# A nanobody against an SH3b domain-containing protein

The target was an SH3b domain-containing protein from Pseudomonadota. Its site comprised β-strands and adjoining loops, with exposed backbone among hydrophobic and charged side chains.

Target sequence: MTIWRRALVALSLLSAAGAALAIDYRSVSVPAAILFDAPSLQGKKLYLIKAQTPVEVVVKLDGWFKVRDAEGTLAWIESRSIGERRTLVVTASKAEVRQSDKPESPVLAELEKWVAVDFIESASPGWAKVRHRDGATGFIRSTQVWGL

Starting nanobody: QVQLVESGGGLVQAGGSLRLSCAVSGRTDSIDAVGWFRQAPGKEREFVATIDWSVGIALYADSVKGRFTISRDTAKNMVFLQMNSLKIEDTALYYCAVSAGSPNLKIDREDHYNYWGQGTQVTVSS

Co-folded model of the target and the binder:
Amino acid sequence: MTIWRRALVALSLLSAAGAALAIDYRSVSVPAAILFDAPSLQGKKLYLIKAQTPVEVVVKLDGWFKVRDAEGTLAWIESRSIGERRTLVVTASKAEVRQSDKPESPVLAELEKWVAVDFIESASPGWAKVRHRDGATGFIRSTQVWGL
Amino acid sequence: QVQLVESGGGLVQAGGSLRLSCAVSGRTDSIDAVGWFRQAPGKEREFVATIDWSVGIALYADSVKGRFTISRDTAKNMVFLQMNSLKIEDTALYYCAVSAGSPNLKIDREDHYNYWGQGTQVTVSS
């Protein structure tokens, strides 16, 4: 009886810990949007953010998200500017998109810092499958991007 | 490789108007935004206005809101700053600057603008 109760509590804690580590990654779904210092159109306009830019949603209010960007900056955006599609952005000076999720596989493309790509799925540890807006797909090192 | 040429500066009395122009040339296919900064003598360069290239969202420093209007002509690769109700404190060297390849532009950060013009002088007299 006590062993089963301890097992259920341990499994529940692991599930809660896993859920607490799940980051709400989304992306900008409009051509451009404004980031504010407050959840209000009368707030100070701080940033311009472009389509496909990944964000982490950290607070949700009616009509507004507080988001974190790849540089750790927090600001408010109208929720209508954010879609559910996940993207990644290159944070290395250059990132290689490879044919497979192996370091010796051929390089298909090089991406400059801050280029955004669609996230398809996680691959082998340390790798993500991505799609460039021109339709090309490949694998990128998770250490070279933000949004995972 | 982007080149910027400002024009339209000059001497004007307080309360007057000027229109600055910025001609953008070279590799213009990756422009994200074009901004204006200014530097008064003995002061650090400060943000004035910026305009998003794709949809034309315009943003302004508080000190110029309601007096200055930024606009763009994407067909001609031109950006304009209409400056009305000029004050003595608007006296400065005005720079055009281009941001390219930045997905999250911090509008008042000079290091978010990759290319800079030589500047055009605006002098407001009493």

Every structure and binding effect described here was computed, not measured. Each trial modified the best design so far, called the parent sequence. Numbering is sequential along each chain, and residues belong to the nanobody unless marked as the target's.

## CDR2 and the target's strand edge

Trial 1, Thr50→Arg + Ser54→Gly, changed CDR2 residues that grazed target Leu48 and target Pro31 and Ala32, respectively. The pair was predicted to underperform the parent sequence by far. Arg50 leaned on target Leu48, but the pose shifted and Val55 left target Pro31, perhaps to accommodate arginine's bulk.

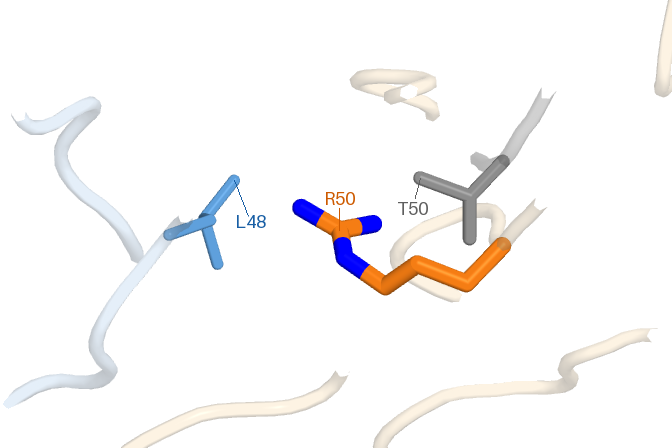
Thr50→Arg beside target Leu48, with the old side chain gray, the new one orange and the target blue. Only one of the repeated predictions is pictured each time, with dashes for its possible hydrogen bonds; only those that persist from model to model count as bonds in the text.

Trial 2 made Ile57→Glu + Leu105→Arg. Ile57 had covered target Ala32, Ile34 and Leu48, while Leu105 in CDR3 paired backbones with target Leu48. The changes seemed to hurt predicted binding severely. The pose moved and both positions lost contacts, suggesting that charges suited this hydrophobic surface poorly.

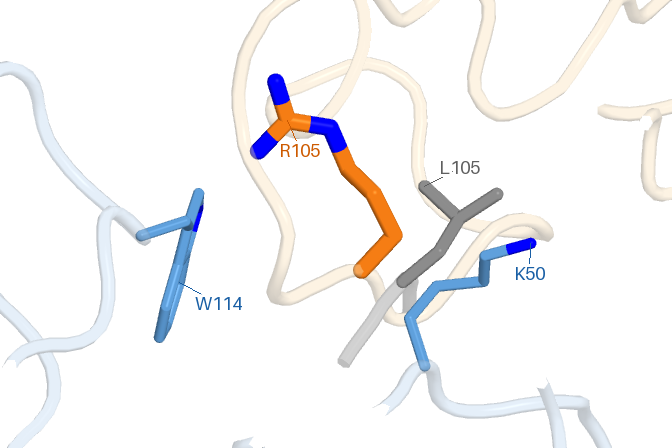
Leu105→Arg near target Lys50 and Trp114, with the old binder overlaid on the new pose.

Trial 3 made Asp32→Glu + Ile107→Thr. Asp32 in CDR1 had rested against target Lys50, and Ile107 along target Leu46 to Leu48. Predicted affinity rose, and both substitutions were kept. In a shifted pose, Glu32 formed salt bridges with target Lys50 and Arg133, and Thr107 hydrogen-bonded to the backbone of target Leu48. Either set of polar contacts may have helped.

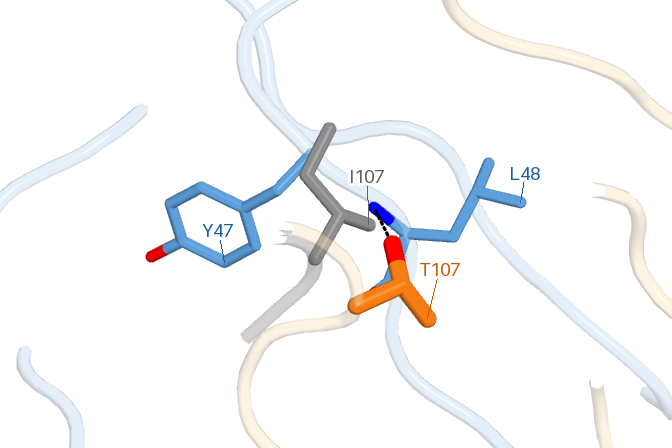
Ile107→Thr near target Tyr47 and Leu48, with the old binder overlaid on the new pose.

Trial 4, Leu59→Ile + Leu105→Trp, changed leucines lying against target Lys45, Tyr47 and Leu48 and against target Thr53, Ala70 and Trp114, respectively. The prediction placed it below the parent sequence. Ile59 kept its partners and Trp105 gained some, but His112 lost its hydrogen bond to target Glu71, possibly through crowding.

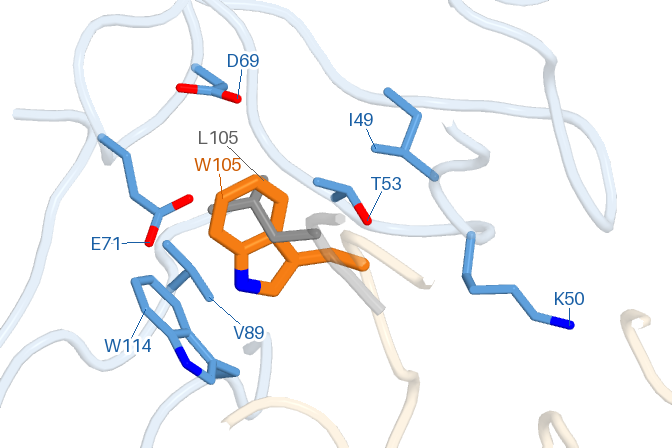
Leu105→Trp among target Ile49, Thr53, Asp69, Glu71 and Trp114.

## Around target Lys50 and Pro31

Trial 5 made Glu32→Tyr + Val55→Phe. Glu32 had bridged target Lys50 and Arg133, and Val55 had touched target Pro31. The pair appeared to impair modelled binding greatly. Both rings made contact, but the salt bridges of position 32 vanished, as did that from Asp52 to target Lys50. Packing apparently could not replace these polar bonds.

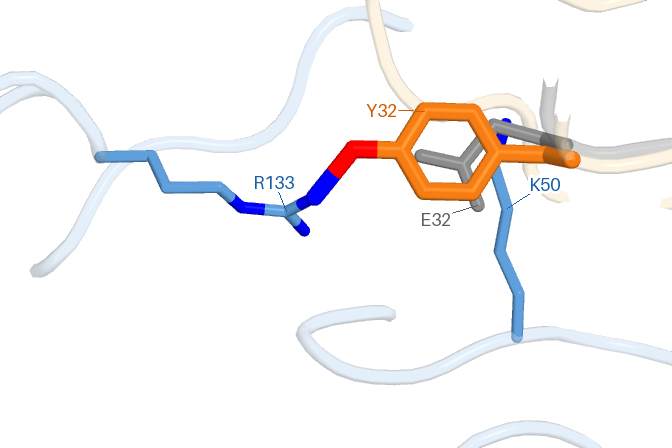
Glu32→Tyr near target Lys50 and Arg133.

Trial 6 made Pro103→Tyr + Thr107→Ile. Pro103 had sat against target Val115 and Ala116, and Thr107 had bonded to target Leu48. Binding was expected to be poorer. Tyr103 only skimmed the surface, and Ile107 kept the backbone pairing but lacked threonine's hydroxyl bond. Either loss could have been responsible.

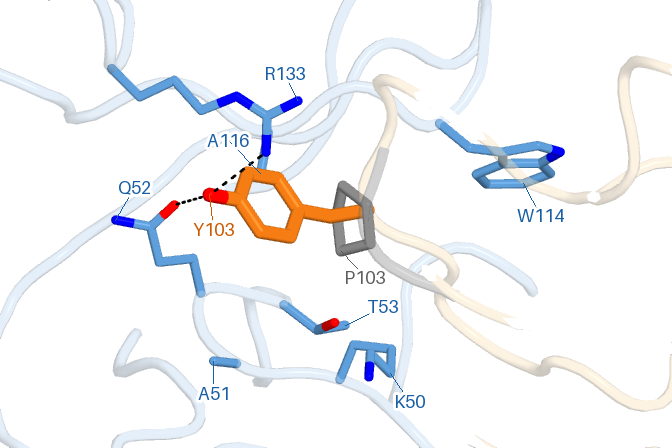
Pro103→Tyr near target Lys50, Thr53, Trp114 and Ala116.

Trial 7, Thr50→Arg + Val55→Ile, altered a faint contact with target Leu48 and a firmer one with target Pro31. This set was predicted to trail the parent sequence badly. Arg50 gained nothing, Ile55 had no lasting contact, and neighbouring interactions loosened. Arginine may again have been too large.

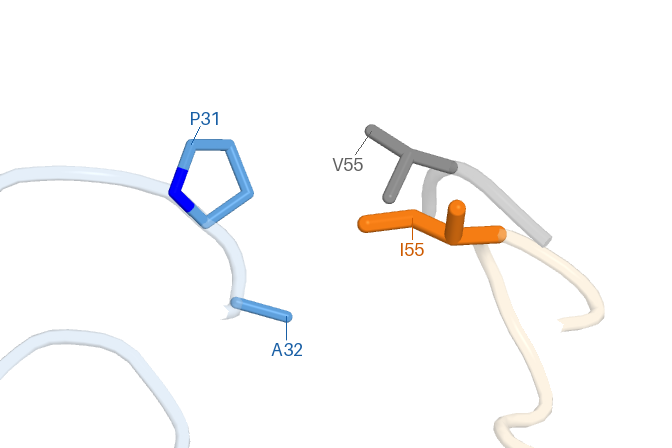
Val55→Ile near target Pro31 and Ala32.

## CDR3 and its flanking contacts

Trial 8 made Ser102→Trp + Asn104→Tyr. Ser102 had touched target Val115, while Asn104 brushed target Leu48 to Lys50 and Thr53. Together they seemed not to matter for predicted binding, and neither was kept. Both rings reached target Trp114, and Tyr104 hydrogen-bonded to target Glu71. Losing the backbone bond from Asp111 to target Trp114 may have offset these gains.

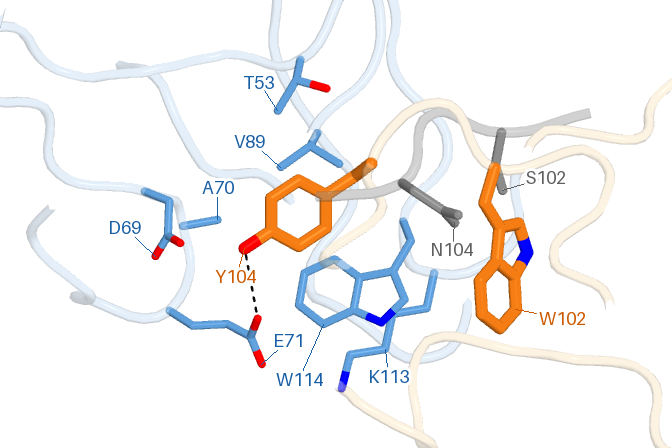
Ser102→Trp + Asn104→Tyr near target Thr53, Glu71 and Trp114.

Trial 9, Glu32→Ser + Asp52→Tyr, replaced both acids paired with target Lys50. Predicted affinity fell steeply. Ser32 hydrogen-bonded to that lysine and Tyr52 lay against it, but neither balanced its charge, a plausible cost. Thr107 also lost its bonds to target Leu48.

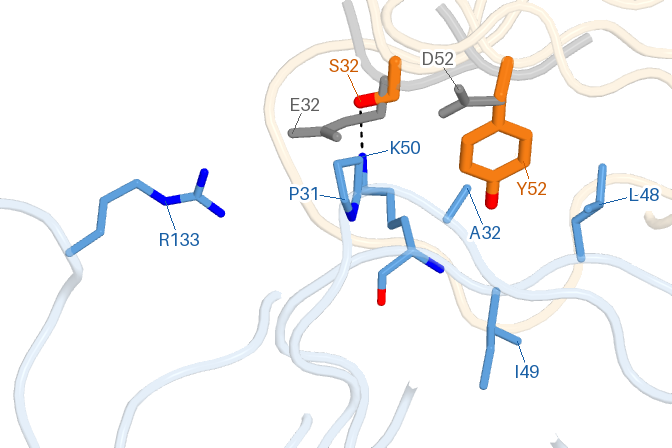
Glu32→Ser + Asp52→Tyr near target Ala32, Leu48, Lys50 and Arg133.

Trial 10 made Glu32→Asp + Leu105→Asp. Glu32 had reached target Lys50 and Arg133, and Leu105 target Thr53, Ala70 and Trp114. The computation ranked the variant beneath the parent sequence. Asp32 kept only the lysine salt bridge and Asp105 made little contact, so shorter reach and lost hydrophobic packing may both have counted.

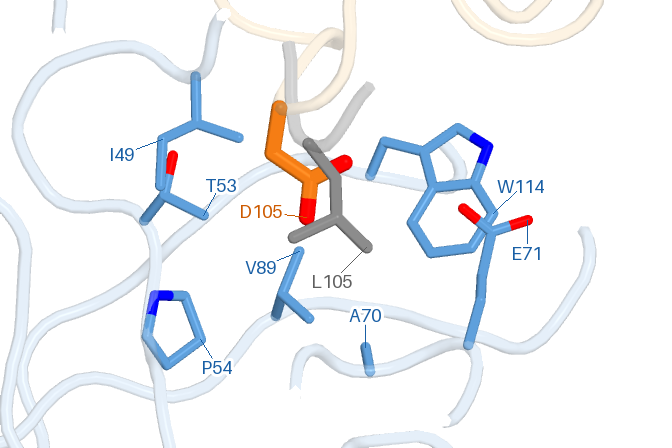
Leu105→Asp near target Ile49, Thr53, Ala70 and Trp114.

Trial 11 made Asp108→Pro + His112→Asp. Asp108 had grazed target Leu46 and Tyr47, while His112 engaged target Glu71 and Trp114. The pair appeared to weaken predicted binding. Pro108 settled against target Tyr47, but Asp112 disengaged, perhaps repelled by target Glu71.

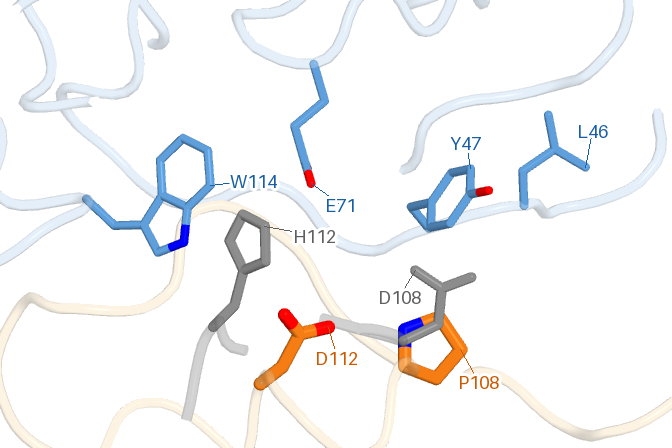
Asp108→Pro + His112→Asp near target Leu46, Tyr47, Glu71 and Trp114.

Trial 12 made Thr107→Trp + Asp111→Phe. Thr107 had bonded to target Leu48, and Asp111 to target Trp114 while lying near the like charge of target Glu71. Binding was expected to be much poorer. Both rings found packing partners, yet Glu32 and Asp52 each lost a bond to target Lys50, suggesting that the bulk disturbed the wider fit.

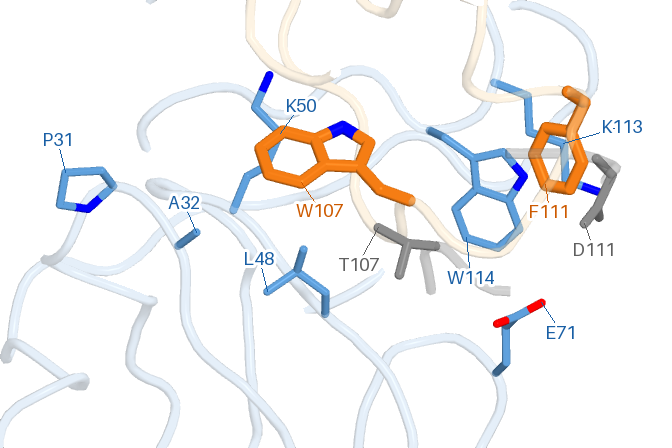
Thr107→Trp + Asp111→Phe near target Leu48, Lys50, Glu71 and Trp114.

## Between target Tyr47 and the acidic loop

Trial 13, Glu32→Gln + Asn104→Tyr, changed the partner of target Lys50 and Arg133 and an asparagine loosely touching the strand around target Ile49. Predicted affinity increased, and this variant became the parent sequence. Gln32 kept only its backbone bond to target Lys50. Tyr104 nestled among target Tyr47, Ile49, Thr53, Asp69, Glu71 and Trp114 and hydrogen-bonded to the backbone of target Ala70. Pro103 regained backbone pairing with target Lys50, while Thr107 lost its bonds to target Leu48.

A ring tipped with a hydroxyl plausibly suited this mixed surface. However, Tyr104 had brought no net gain alongside Trp102, so any benefit probably depended on the accompanying substitution.

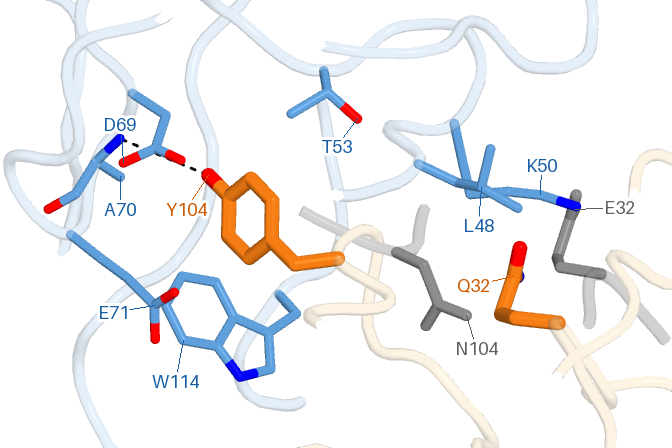
Glu32→Gln + Asn104→Tyr near target Lys50, Thr53, Asp69, Ala70 and Trp114.

Trial 14 made Ser102→Lys + Asp111→Gly. Ser102 had skimmed target Lys50 and Trp114, and Asp111 lay near target Glu71. The prediction put the pair below the parent sequence. Lys102 formed a salt bridge with that glutamate as Arg109 lost its own, and Gly111 made no stable contact. One bridge apparently just replaced another, while glycine may have loosened the loop.

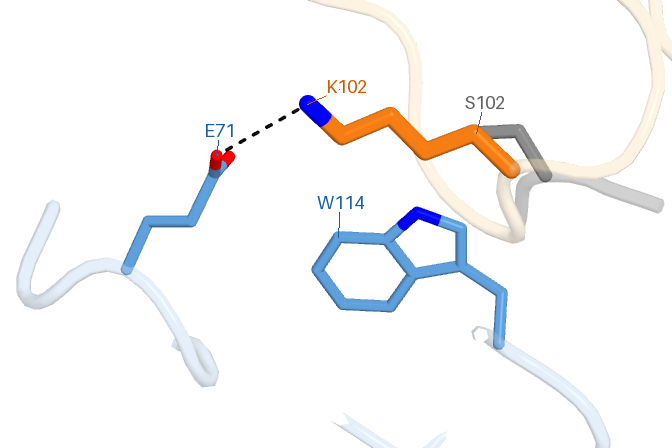
Ser102→Lys near target Glu71 and Trp114.

Trial 15, Asp52→Asn + Tyr104→Ile, replaced the acid paired with target Lys50 and the ring between target Tyr47 and Trp114. It appeared to impair computed binding severely. Asn52 lost the salt bridge, and Ile104 reached only target Ile49, Thr53 and Asp69. Lost charge pairing and reduced coverage could both have contributed.

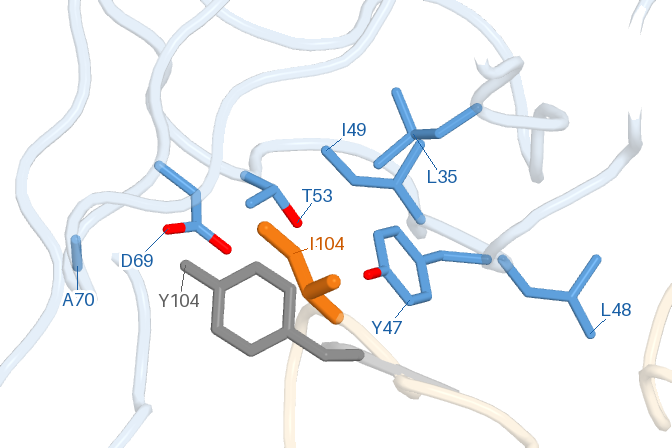
Tyr104→Ile near target Tyr47, Ile49, Thr53 and Asp69.

Trial 16 made Leu59→Val + Leu105→Arg. Leu59 had covered target Lys45, Tyr47 and Leu48, and Leu105 again paired backbones with target Leu48. Binding was expected to be weaker. Val59 kept its partners, but Arg105 and Pro103 both lost their backbone pairing. As in trial 2, arginine seemed a poor fit at the strand edge.

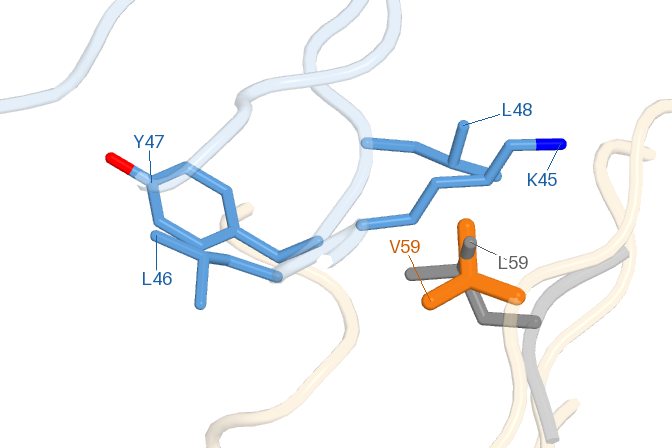
Leu59→Val beside target Lys45 to Leu48.

Trial 17, Tyr104→Met + Asp111→Lys, replaced the ring bonded to target Ala70 and the acid near target Glu71. The set was predicted to underperform the parent sequence. Met104 retained much of the packing but not the hydrogen bond, a possible cost. Lys111 found no partner despite its complementary charge.

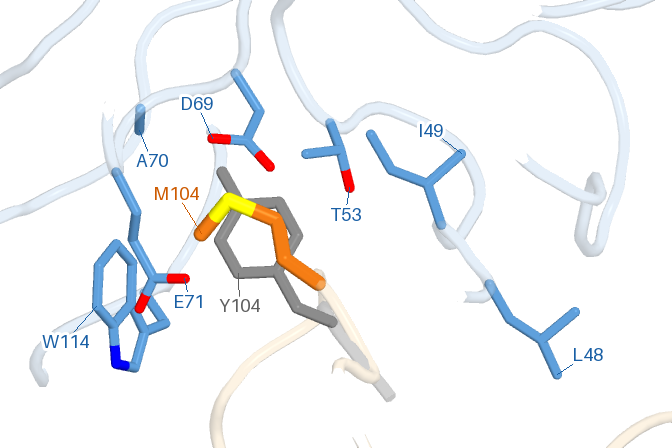
Tyr104→Met near target Ile49, Asp69, Ala70, Glu71 and Trp114.

Trial 18 made Leu59→Met + Arg109→Ile. Leu59 had lain over target Lys45, Tyr47 and Leu48, and Arg109 had formed a salt bridge with target Glu71. The pair seemed to hurt predicted binding greatly. Met59 added target Leu46, whereas Ile109 lost touch with the target. The missing bridge was the likelier cause, although neither substitution was tested alone.

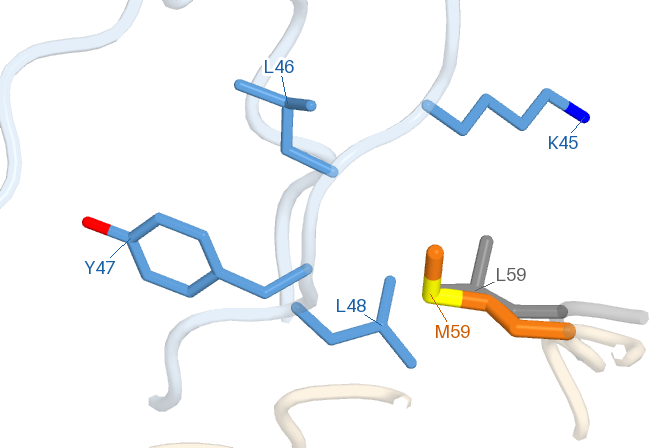
Leu59→Met beside target Lys45 to Leu48.

## The interface as a whole

The best design came from trial 13 and carried Asp32→Gln + Asn104→Tyr + Ile107→Thr relative to the start. It was predicted to bind better than the starting nanobody, with a confidently modelled interface.

Final sequence: QVQLVESGGGLVQAGGSLRLSCAVSGRTDSIQAVGWFRQAPGKEREFVATIDWSVGIALYADSVKGRFTISRDTAKNMVFLQMNSLKIEDTALYYCAVSAGSPYLKTDREDHYNYWGQGTQVTVSS

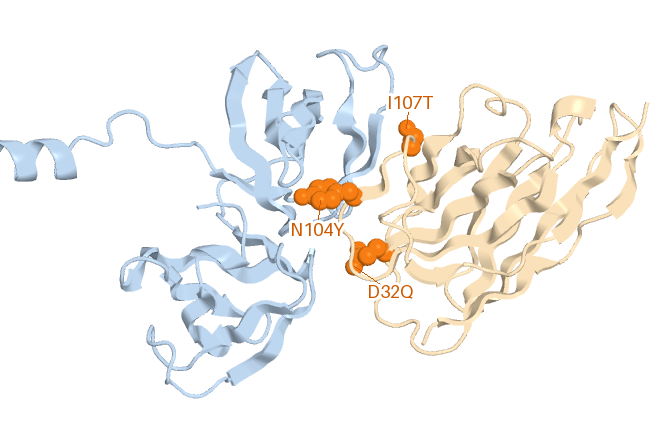
The final complex, with the target pale blue, the binder pale orange and side chains that differ from the start as orange spheres.

The predictions favored a CDR3 lying along the target's strand, with Pro103 and Leu105 pairing backbones with target Lys50 and Leu48, and a small, polar Thr107 bonding to the backbone of target Leu46. They preferred a hydrogen-bonding aromatic at position 104, in a design where Lys106, Arg109 and His112 met the acidic patch around target Glu71.

In CDR2, they favored aliphatic Val55, Ile57 and Leu59 over target Pro31, Ile34 and Leu48, and an acid at position 52 facing target Lys50. Position 32 accepted glutamate or glutamine, each with a backbone bond to that lysine.

Because substitutions came in pairs, these individual preferences remain inferences. On that basis, the predictions argued against arginine at position 50, charge or a large ring at position 105, removal of the Asp52 or Arg109 salt bridges, and extra packing gained at the expense of existing polar bonds.